Engineer: A helical tryptophan, flanked by tyrosine and lysine, marks this site on the DNA polymerase beta domain protein region from Runella. The binder is an antibody Fv, numbered sequentially along its heavy (HC) and light (LC) chains.

Target: MSHRAIPSELKSLLADLKKGLLELYGERLHQVILFGSYARGEQREESDVDVLVVLNDDSVRGMSEINTLVNLSDALYWKYNKTVSAKAASLSRFNLKLPLYQNVREDGIPV

Starting design: VH: QVQLVQSGAEVKKPGSSVKVSCKASGYNFTFSYISWVRQAPGQGLEYLGIIVVILDFDNYNEKFKGRVTITADKSTSTAYMELSSLRSEDTAVYYCARFGDGDSGSPENRAVWGQGTMVTVSS VL: DVVMTQSPLSLPVTLGQPASISCRSSQSLVDSNGNKFLYWFQQRPGQSPRRLIYKGSNRDSGVPDRFSGSGSGTDFTLKISRVEAEDVGVYYCMQRIQGPPTFGQGTKLEIK

Here is the predicted structure of the unmutated complex.
Amino acid sequence: MSHRAIPSELKSLLADLKKGLLELYGERLHQVILFGSYARGEQREESDVDVLVVLNDDSVRGMSEINTLVNLSDALYWKYNKTVSAKAASLSRFNLKLPLYQNVREDGIPV
Amino acid sequence: QVQLVQSGAEVKKPGSSVKVSCKASGYNFTFSYISWVRQAPGQGLEYLGIIVVILDFDNYNEKFKGRVTITADKSTSTAYMELSSLRSEDTAVYYCARFGDGDSGSPENRAVWGQGTMVTVSS
Amino acid sequence: DVVMTQSPLSLPVTLGQPASISCRSSQSLVDSNGNKFLYWFQQRPGQSPRRLIYKGSNRDSGVPDRFSGSGSGTDFTLKISRVEAEDVGVYYCMQRIQGPPTFGQGTKLEIK
């Protein structure tokens, strides 16, 4: 994981995101990770907020989880005027040696 | 089916307040947002504000800030819009709505408008 | 606020002919990922508005394929390839790229 701090402009947004994810997933929620341009300090004003949601489930039902996360992202857009791109992964899938997950483990900031 | 059902028409005197209800069904209200829009007779659509239920967040069009209050009750899946200090120019049909932002195959992404509530402000 | 300007405001059309409605915004409605935060609504006489198009060009479920949305940046178009009697009403564009959401003035479509 990156040692960078959460960008100050995202602190309220990410706190609200985590609150919503805890209400949605409860004990299924393993970790929330900021990644992408905001995590690398390379963001522009219009950059998406890229977030990986890691769940304790053995498998994630991709379409069901995507639809549920869209509502939370839409809610955050209304409050913060920022597009949140949230993706879900199971812990077992997150541990695979796939380029996306390797980049998240290297550059990501725990939320 | 995803629905928004509003309270009935109201006739009000200038200076009073009105509170319109909007009951939601057919989707998870906790993860919903409800916008309020009005339409004066023969006029276009005017945005009033929003309640984002999961975030307990309400926000308003600057034009109406100070006169409009939007709330939600999770236990009844109902949103409310209250407009105070009514004037004759507040005569309009008031809609609750969810505009939606994605494929309508999912109930959460569907655009839904209530049937409208006519509010008439007259002396 | 983002200003939305529709043209024309009144659109008389002969039954069976095409119709085109323009919507221009005071700033781009396209985000860095290419998502278009432009929406079209139809309001038939005496009815609530109904979504026709989301994200610039995606037709909503149950909307006839004679309706299409196109455009990018600040300029968007709703087209009806062959106008039918049931298409009479007012059409609104709306943006959601920046709060508060704002609507165009409306385009009243009538059969002449």

Analyst: Every structure and every gain or loss in binding here is a computed prediction, unconfirmed by measurement. Binder residues carry HC or LC; the others are the target's.

Engineer: The first round is HC F31R, in CDR-H1, where the phenylalanine rests against Leu24. What happens?

Analyst: It is predicted to weaken binding, so the start remains the working design. No reliable binding arrangement emerges. A charged side chain probably suits this nonpolar spot poorly.

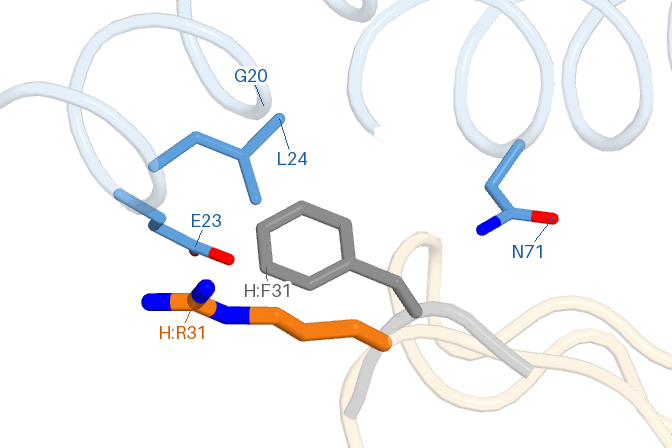
HC F31R, with the old side chain gray, the new one orange, and target Gly20, Glu23, Leu24 and Asn71 blue. Here and below, any dashes link polar atoms that lie close in one sampled model; the text goes by what most predictions agree on, which may be fewer bonds.

Engineer: What about LC G99L? That CDR-L3 glycine only grazes Asn81.

Analyst: The mutation is computed to be favorable and is kept. Leucine lies against Trp78, probably covering ring surface that glycine cannot reach.

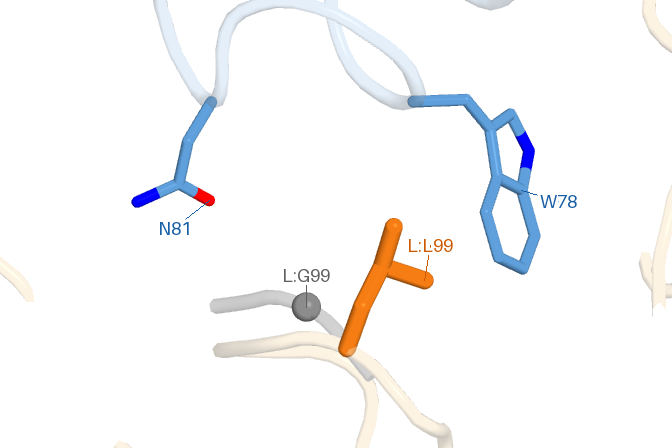
LC G99L beside target Trp78 and Asn81.

Engineer: And HC E108M, replacing a CDR-H3 glutamate that leans on Asn71?

Analyst: It is predicted to strengthen binding and carries forward. Methionine also meets Asn71, while framework HC Tyr47 gains contact with Trp78. A neutral side chain may cost less to bury here than a carboxylate.

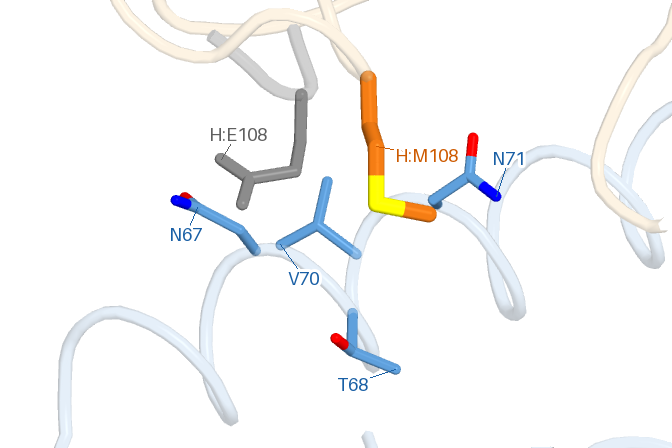
HC E108M with target Asn67, Thr68, Val70 and Asn71.

Engineer: HC D101T changes a CDR-H3 aspartate close to the similarly charged Asp74. How does it fare?

Analyst: The variant is expected to be a weaker binder, so aspartate stays. Threonine touches Asp74 and hydrogen-bonds to it, which looks helpful; these contacts don't explain the result.

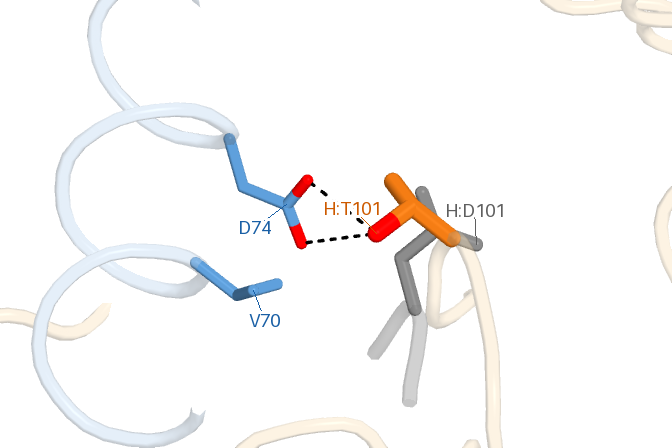
HC D101T near target Val70 and Asp74.

Engineer: In CDR-L3, LC Arg96 forms a salt bridge with Asp74, makes a backbone hydrogen bond to Tyr77 and touches Trp78. What does LC R96T do?

Analyst: It is computed to be unfavorable and is dropped. The antibody docks differently, with threonine against Met63 and their backbones hydrogen-bonded. That rearrangement makes a local cause hard to assign.

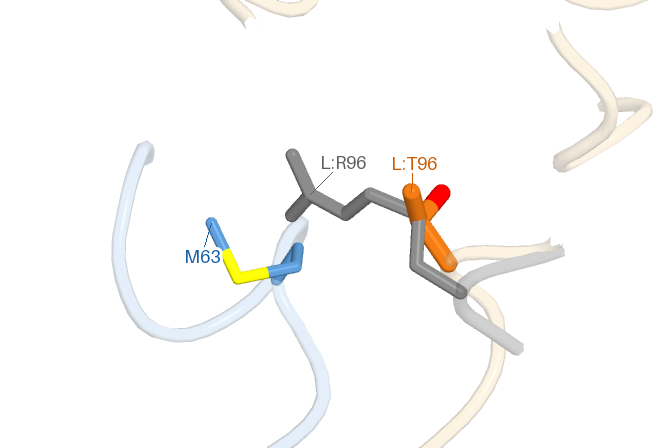
LC R96T near target Met63, with the old binder overlaid on the new pose.

Engineer: How about HC I50P, where the CDR-H2 isoleucine sits against Trp78?

Analyst: It is predicted to weaken binding greatly, and isoleucine stays. No convincing complex forms in the prediction. Proline may both remove support for Trp78 and distort the backbone leading into the loop.

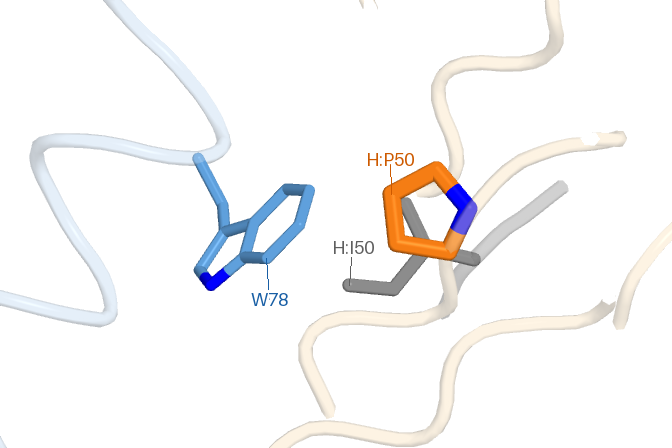
HC I50P beside target Trp78.

Engineer: HC F57T replaces a CDR-H2 ring touching Trp78 and Lys79. What follows?

Analyst: This is expected to be a much weaker binder, so it is set aside. Its placement on the target is uncertain. Threonine is probably too small to replace the ring's broad surface.

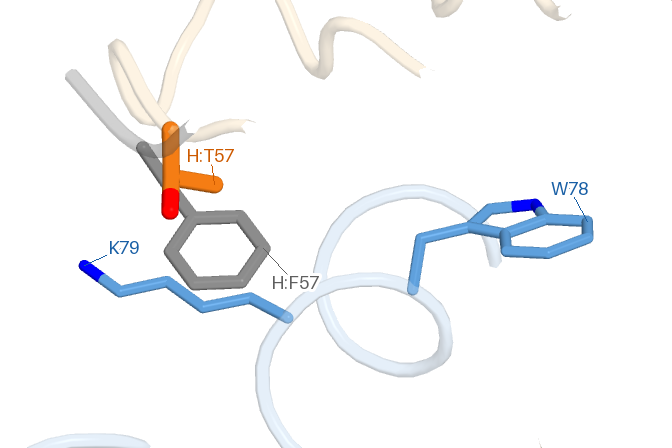
HC F57T with target Trp78 and Lys79.

Engineer: In the same loop, HC Leu55 nestles among Asp16, Ala75, Leu76 and Lys79. What of HC L55F?

Analyst: It is predicted to strengthen binding and joins the working design. Phenylalanine keeps those neighbours, so its larger ring may simply fill the space better.

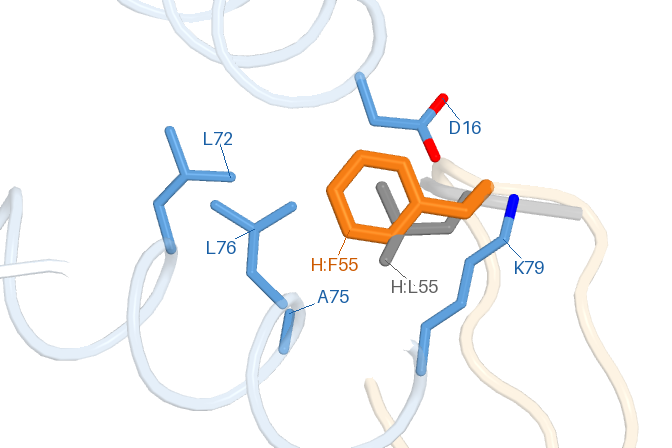
HC L55F among target Asp16, Leu72, Ala75, Leu76 and Lys79.

Engineer: And HC F57Y, with that phenylalanine now resting on Lys79?

Analyst: Predicted binding is essentially unchanged, and phenylalanine stays. Tyrosine makes the same contact. Taken with the threonine result, this suggests that the ring matters and the hydroxyl adds little.

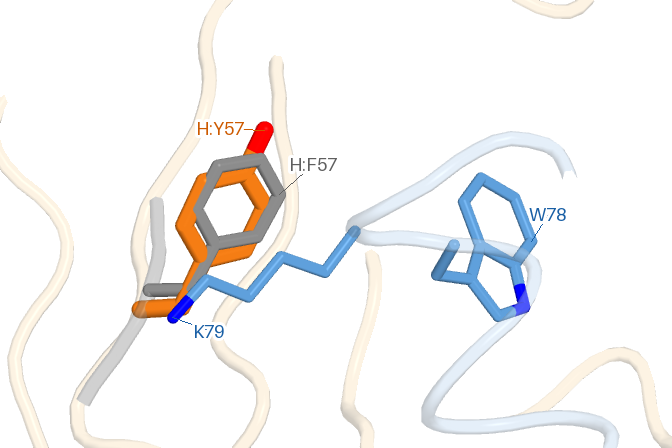
HC F57Y with target Trp78 and Lys79.

Engineer: What does LC R96T do with HC Phe55 in place? The arginine still engages Asp74, Tyr77 and Trp78.

Analyst: This time it is computed to be about neutral, and the working design stands. Threonine retains the backbone bond to Tyr77 and the Trp78 contact, so the salt bridge seems dispensable here. Why the two rounds differ is unclear.

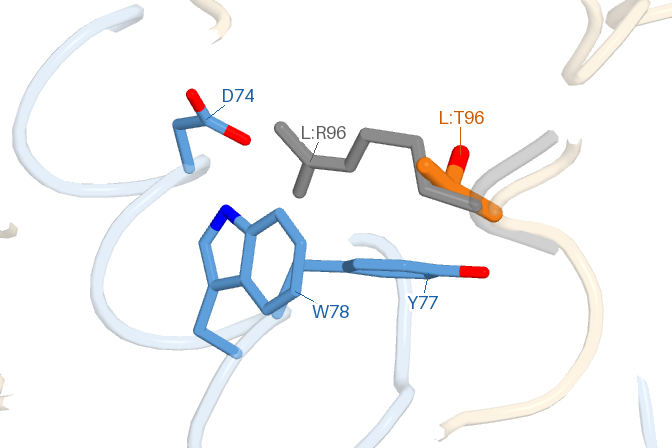
LC R96T with target Asp74, Tyr77 and Trp78.

Engineer: HC T30P alters a CDR-H1 threonine lying against Glu23. How does that go?

Analyst: It is predicted to weaken binding and is left out. Proline makes no lasting target contact, and the backbone hydrogen bond from HC Ile54 to Lys19 disappears. Its rigid ring may shift the neighbouring loops.

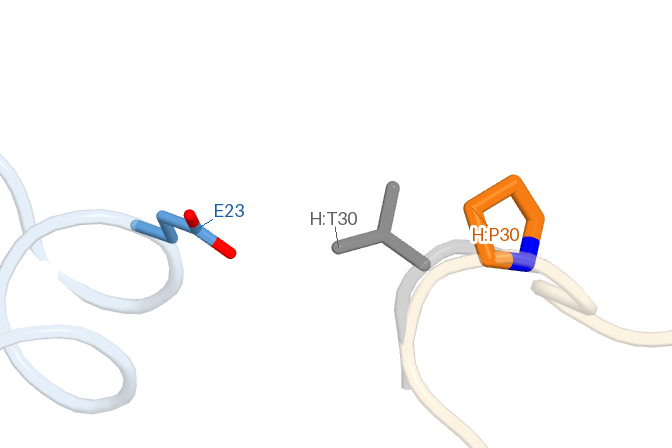
HC T30P near target Glu23.

Engineer: Besides that bond to Lys19, HC Ile54 in CDR-H2 touches Glu23. What about HC I54E?

Analyst: It is computed to be strongly unfavorable, so isoleucine remains. Both interactions go, and the new carboxylate sits near that of Glu23. Repulsion and lost packing are the likely causes.

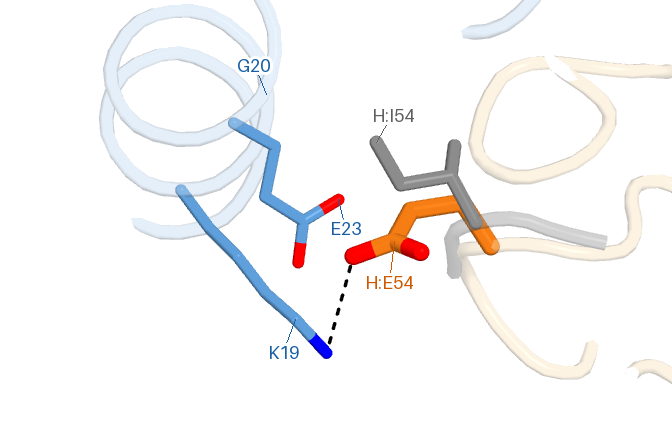
HC I54E with target Lys19, Gly20 and Glu23.

Engineer: What happens with LC R96M, again replacing the arginine that contacts Asp74, Tyr77 and Trp78?

Analyst: The variant is expected to be a stronger binder and becomes the working design. Methionine gives up the salt bridge, keeps the backbone bond and lies against both Tyr77 and Trp78. Its flexible, nonpolar chain plausibly fits these rings better. Elsewhere, HC Phe31 gains Gly20, Thr68 and Leu72, while HC Met108 leaves Asn71.

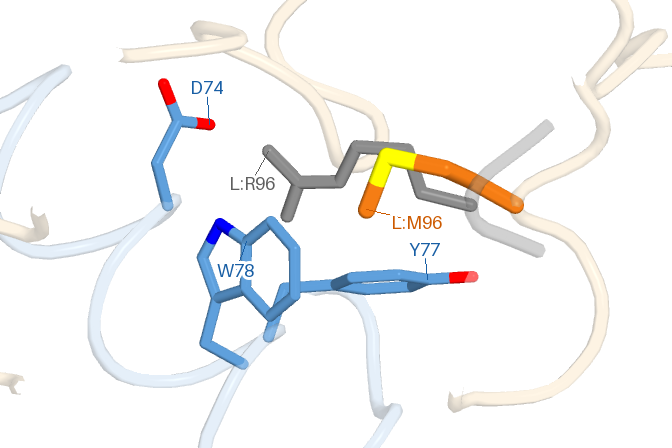
LC R96M with target Asp74, Tyr77 and Trp78.

Engineer: And LC M96N, exchanging that methionine against Tyr77 and Trp78 for asparagine?

Analyst: It is computed to be unfavorable, so methionine stays. The backbone bond and Trp78 contact survive, but packing against Tyr77 is lost, and LC Leu99 lets go of Asn81. Asparagine is probably too short and polar to cover both rings.

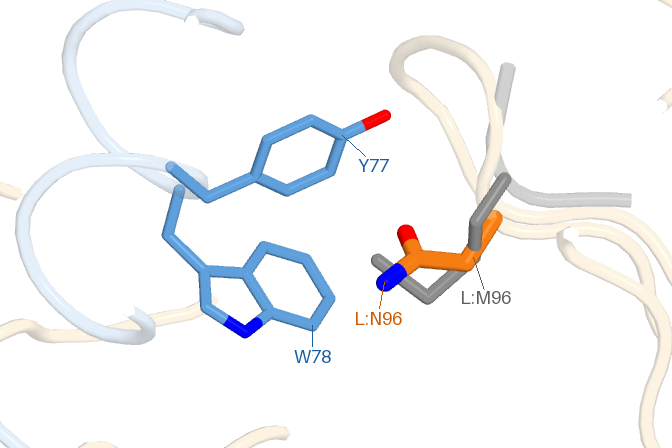
LC M96N beside target Tyr77 and Trp78.

Engineer: How does LC M96Y fare, starting from the same methionine contacts?

Analyst: It is predicted to weaken binding sharply and is discarded. The antibody sits differently, with tyrosine touching Met63. A bulky, rigid ring may not fit where methionine does.

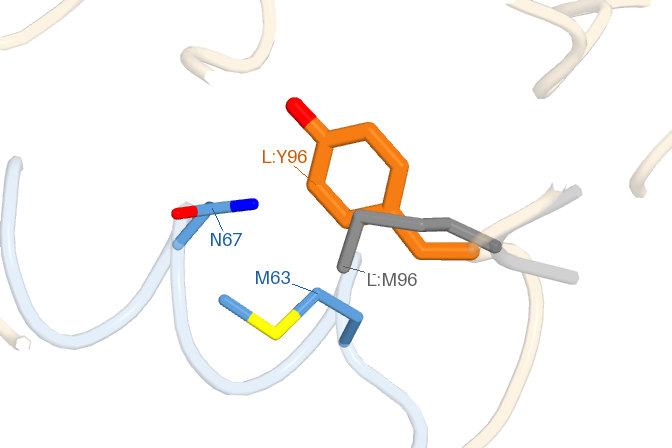
LC M96Y near target Met63 and Asn67, with the old binder overlaid on the new pose.

Engineer: HC Phe31 now touches Gly20, Glu23, Leu24, Thr68 and Leu72. What does HC F31W do?

Analyst: The result is expected to be a far weaker binder, and phenylalanine stays. Tryptophan keeps Gly20, Leu24 and Leu72 but loses Glu23 and Thr68. Considering arginine too, this spot seems to suit a compact, nonpolar ring.

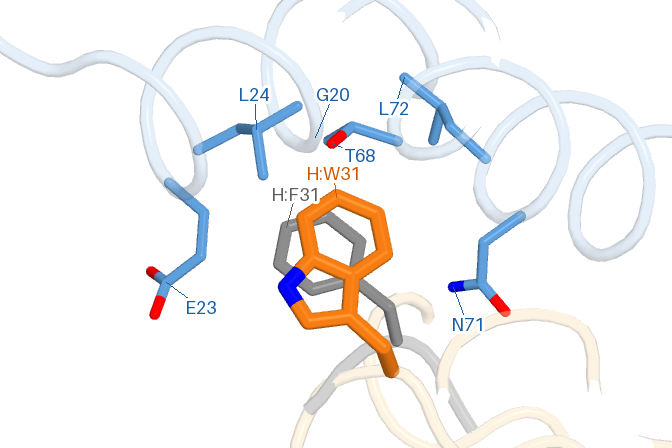
HC F31W among target Gly20, Glu23, Leu24, Thr68, Asn71 and Leu72.

Engineer: Which design comes out best overall?

Analyst: The one carrying HC L55F/E108M and LC R96M/G99L. It is expected to be a much stronger binder than the start, and its interface is predicted with confidence.

Final design: VH: QVQLVQSGAEVKKPGSSVKVSCKASGYNFTFSYISWVRQAPGQGLEYLGIIVVIFDFDNYNEKFKGRVTITADKSTSTAYMELSSLRSEDTAVYYCARFGDGDSGSPMNRAVWGQGTMVTVSS VL: DVVMTQSPLSLPVTLGQPASISCRSSQSLVDSNGNKFLYWFQQRPGQSPRRLIYKGSNRDSGVPDRFSGSGSGTDFTLKISRVEAEDVGVYYCMQMIQLPPTFGQGTKLEIK

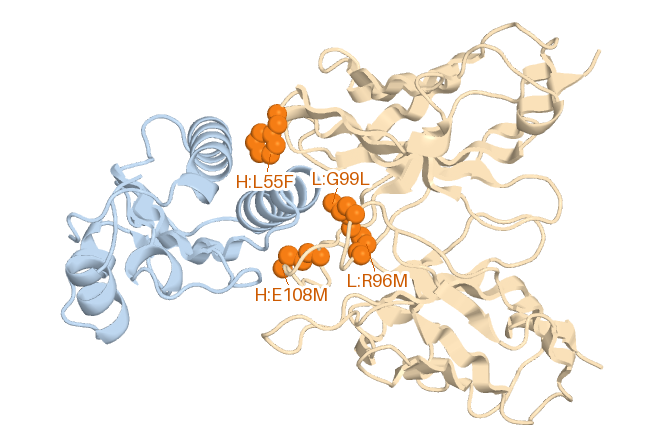
The final complex, with the target pale blue, the binder pale orange and side chains that differ from the start as orange spheres.

Engineer: So what does this target want from a binder?

Analyst: The predictions favor nonpolar cover for Tyr77 and Trp78. Flexible LC Met96 and aliphatic LC Leu99 touch both, with HC Ile50 supporting Trp78. Along the helices, they favor phenylalanine at HC 31 and HC 55, isoleucine at HC 54, either phenylalanine or tyrosine at HC 57 against Lys79, and methionine over glutamate at HC 108, which ends up by Met63 and Asn67. Hydrogen bonds from HC Tyr33, HC Ser104 and HC Asn109 to Asp74 accompany this packing, though no round tests them.

The predictions disfavor a negative charge beside Glu23, arginine or tryptophan at HC 31, proline at HC 30 or HC 50, threonine at HC 57 or HC 101, and asparagine or tyrosine at LC 96. A side chain's fit appears to count for more than sheer size or an extra polar bond.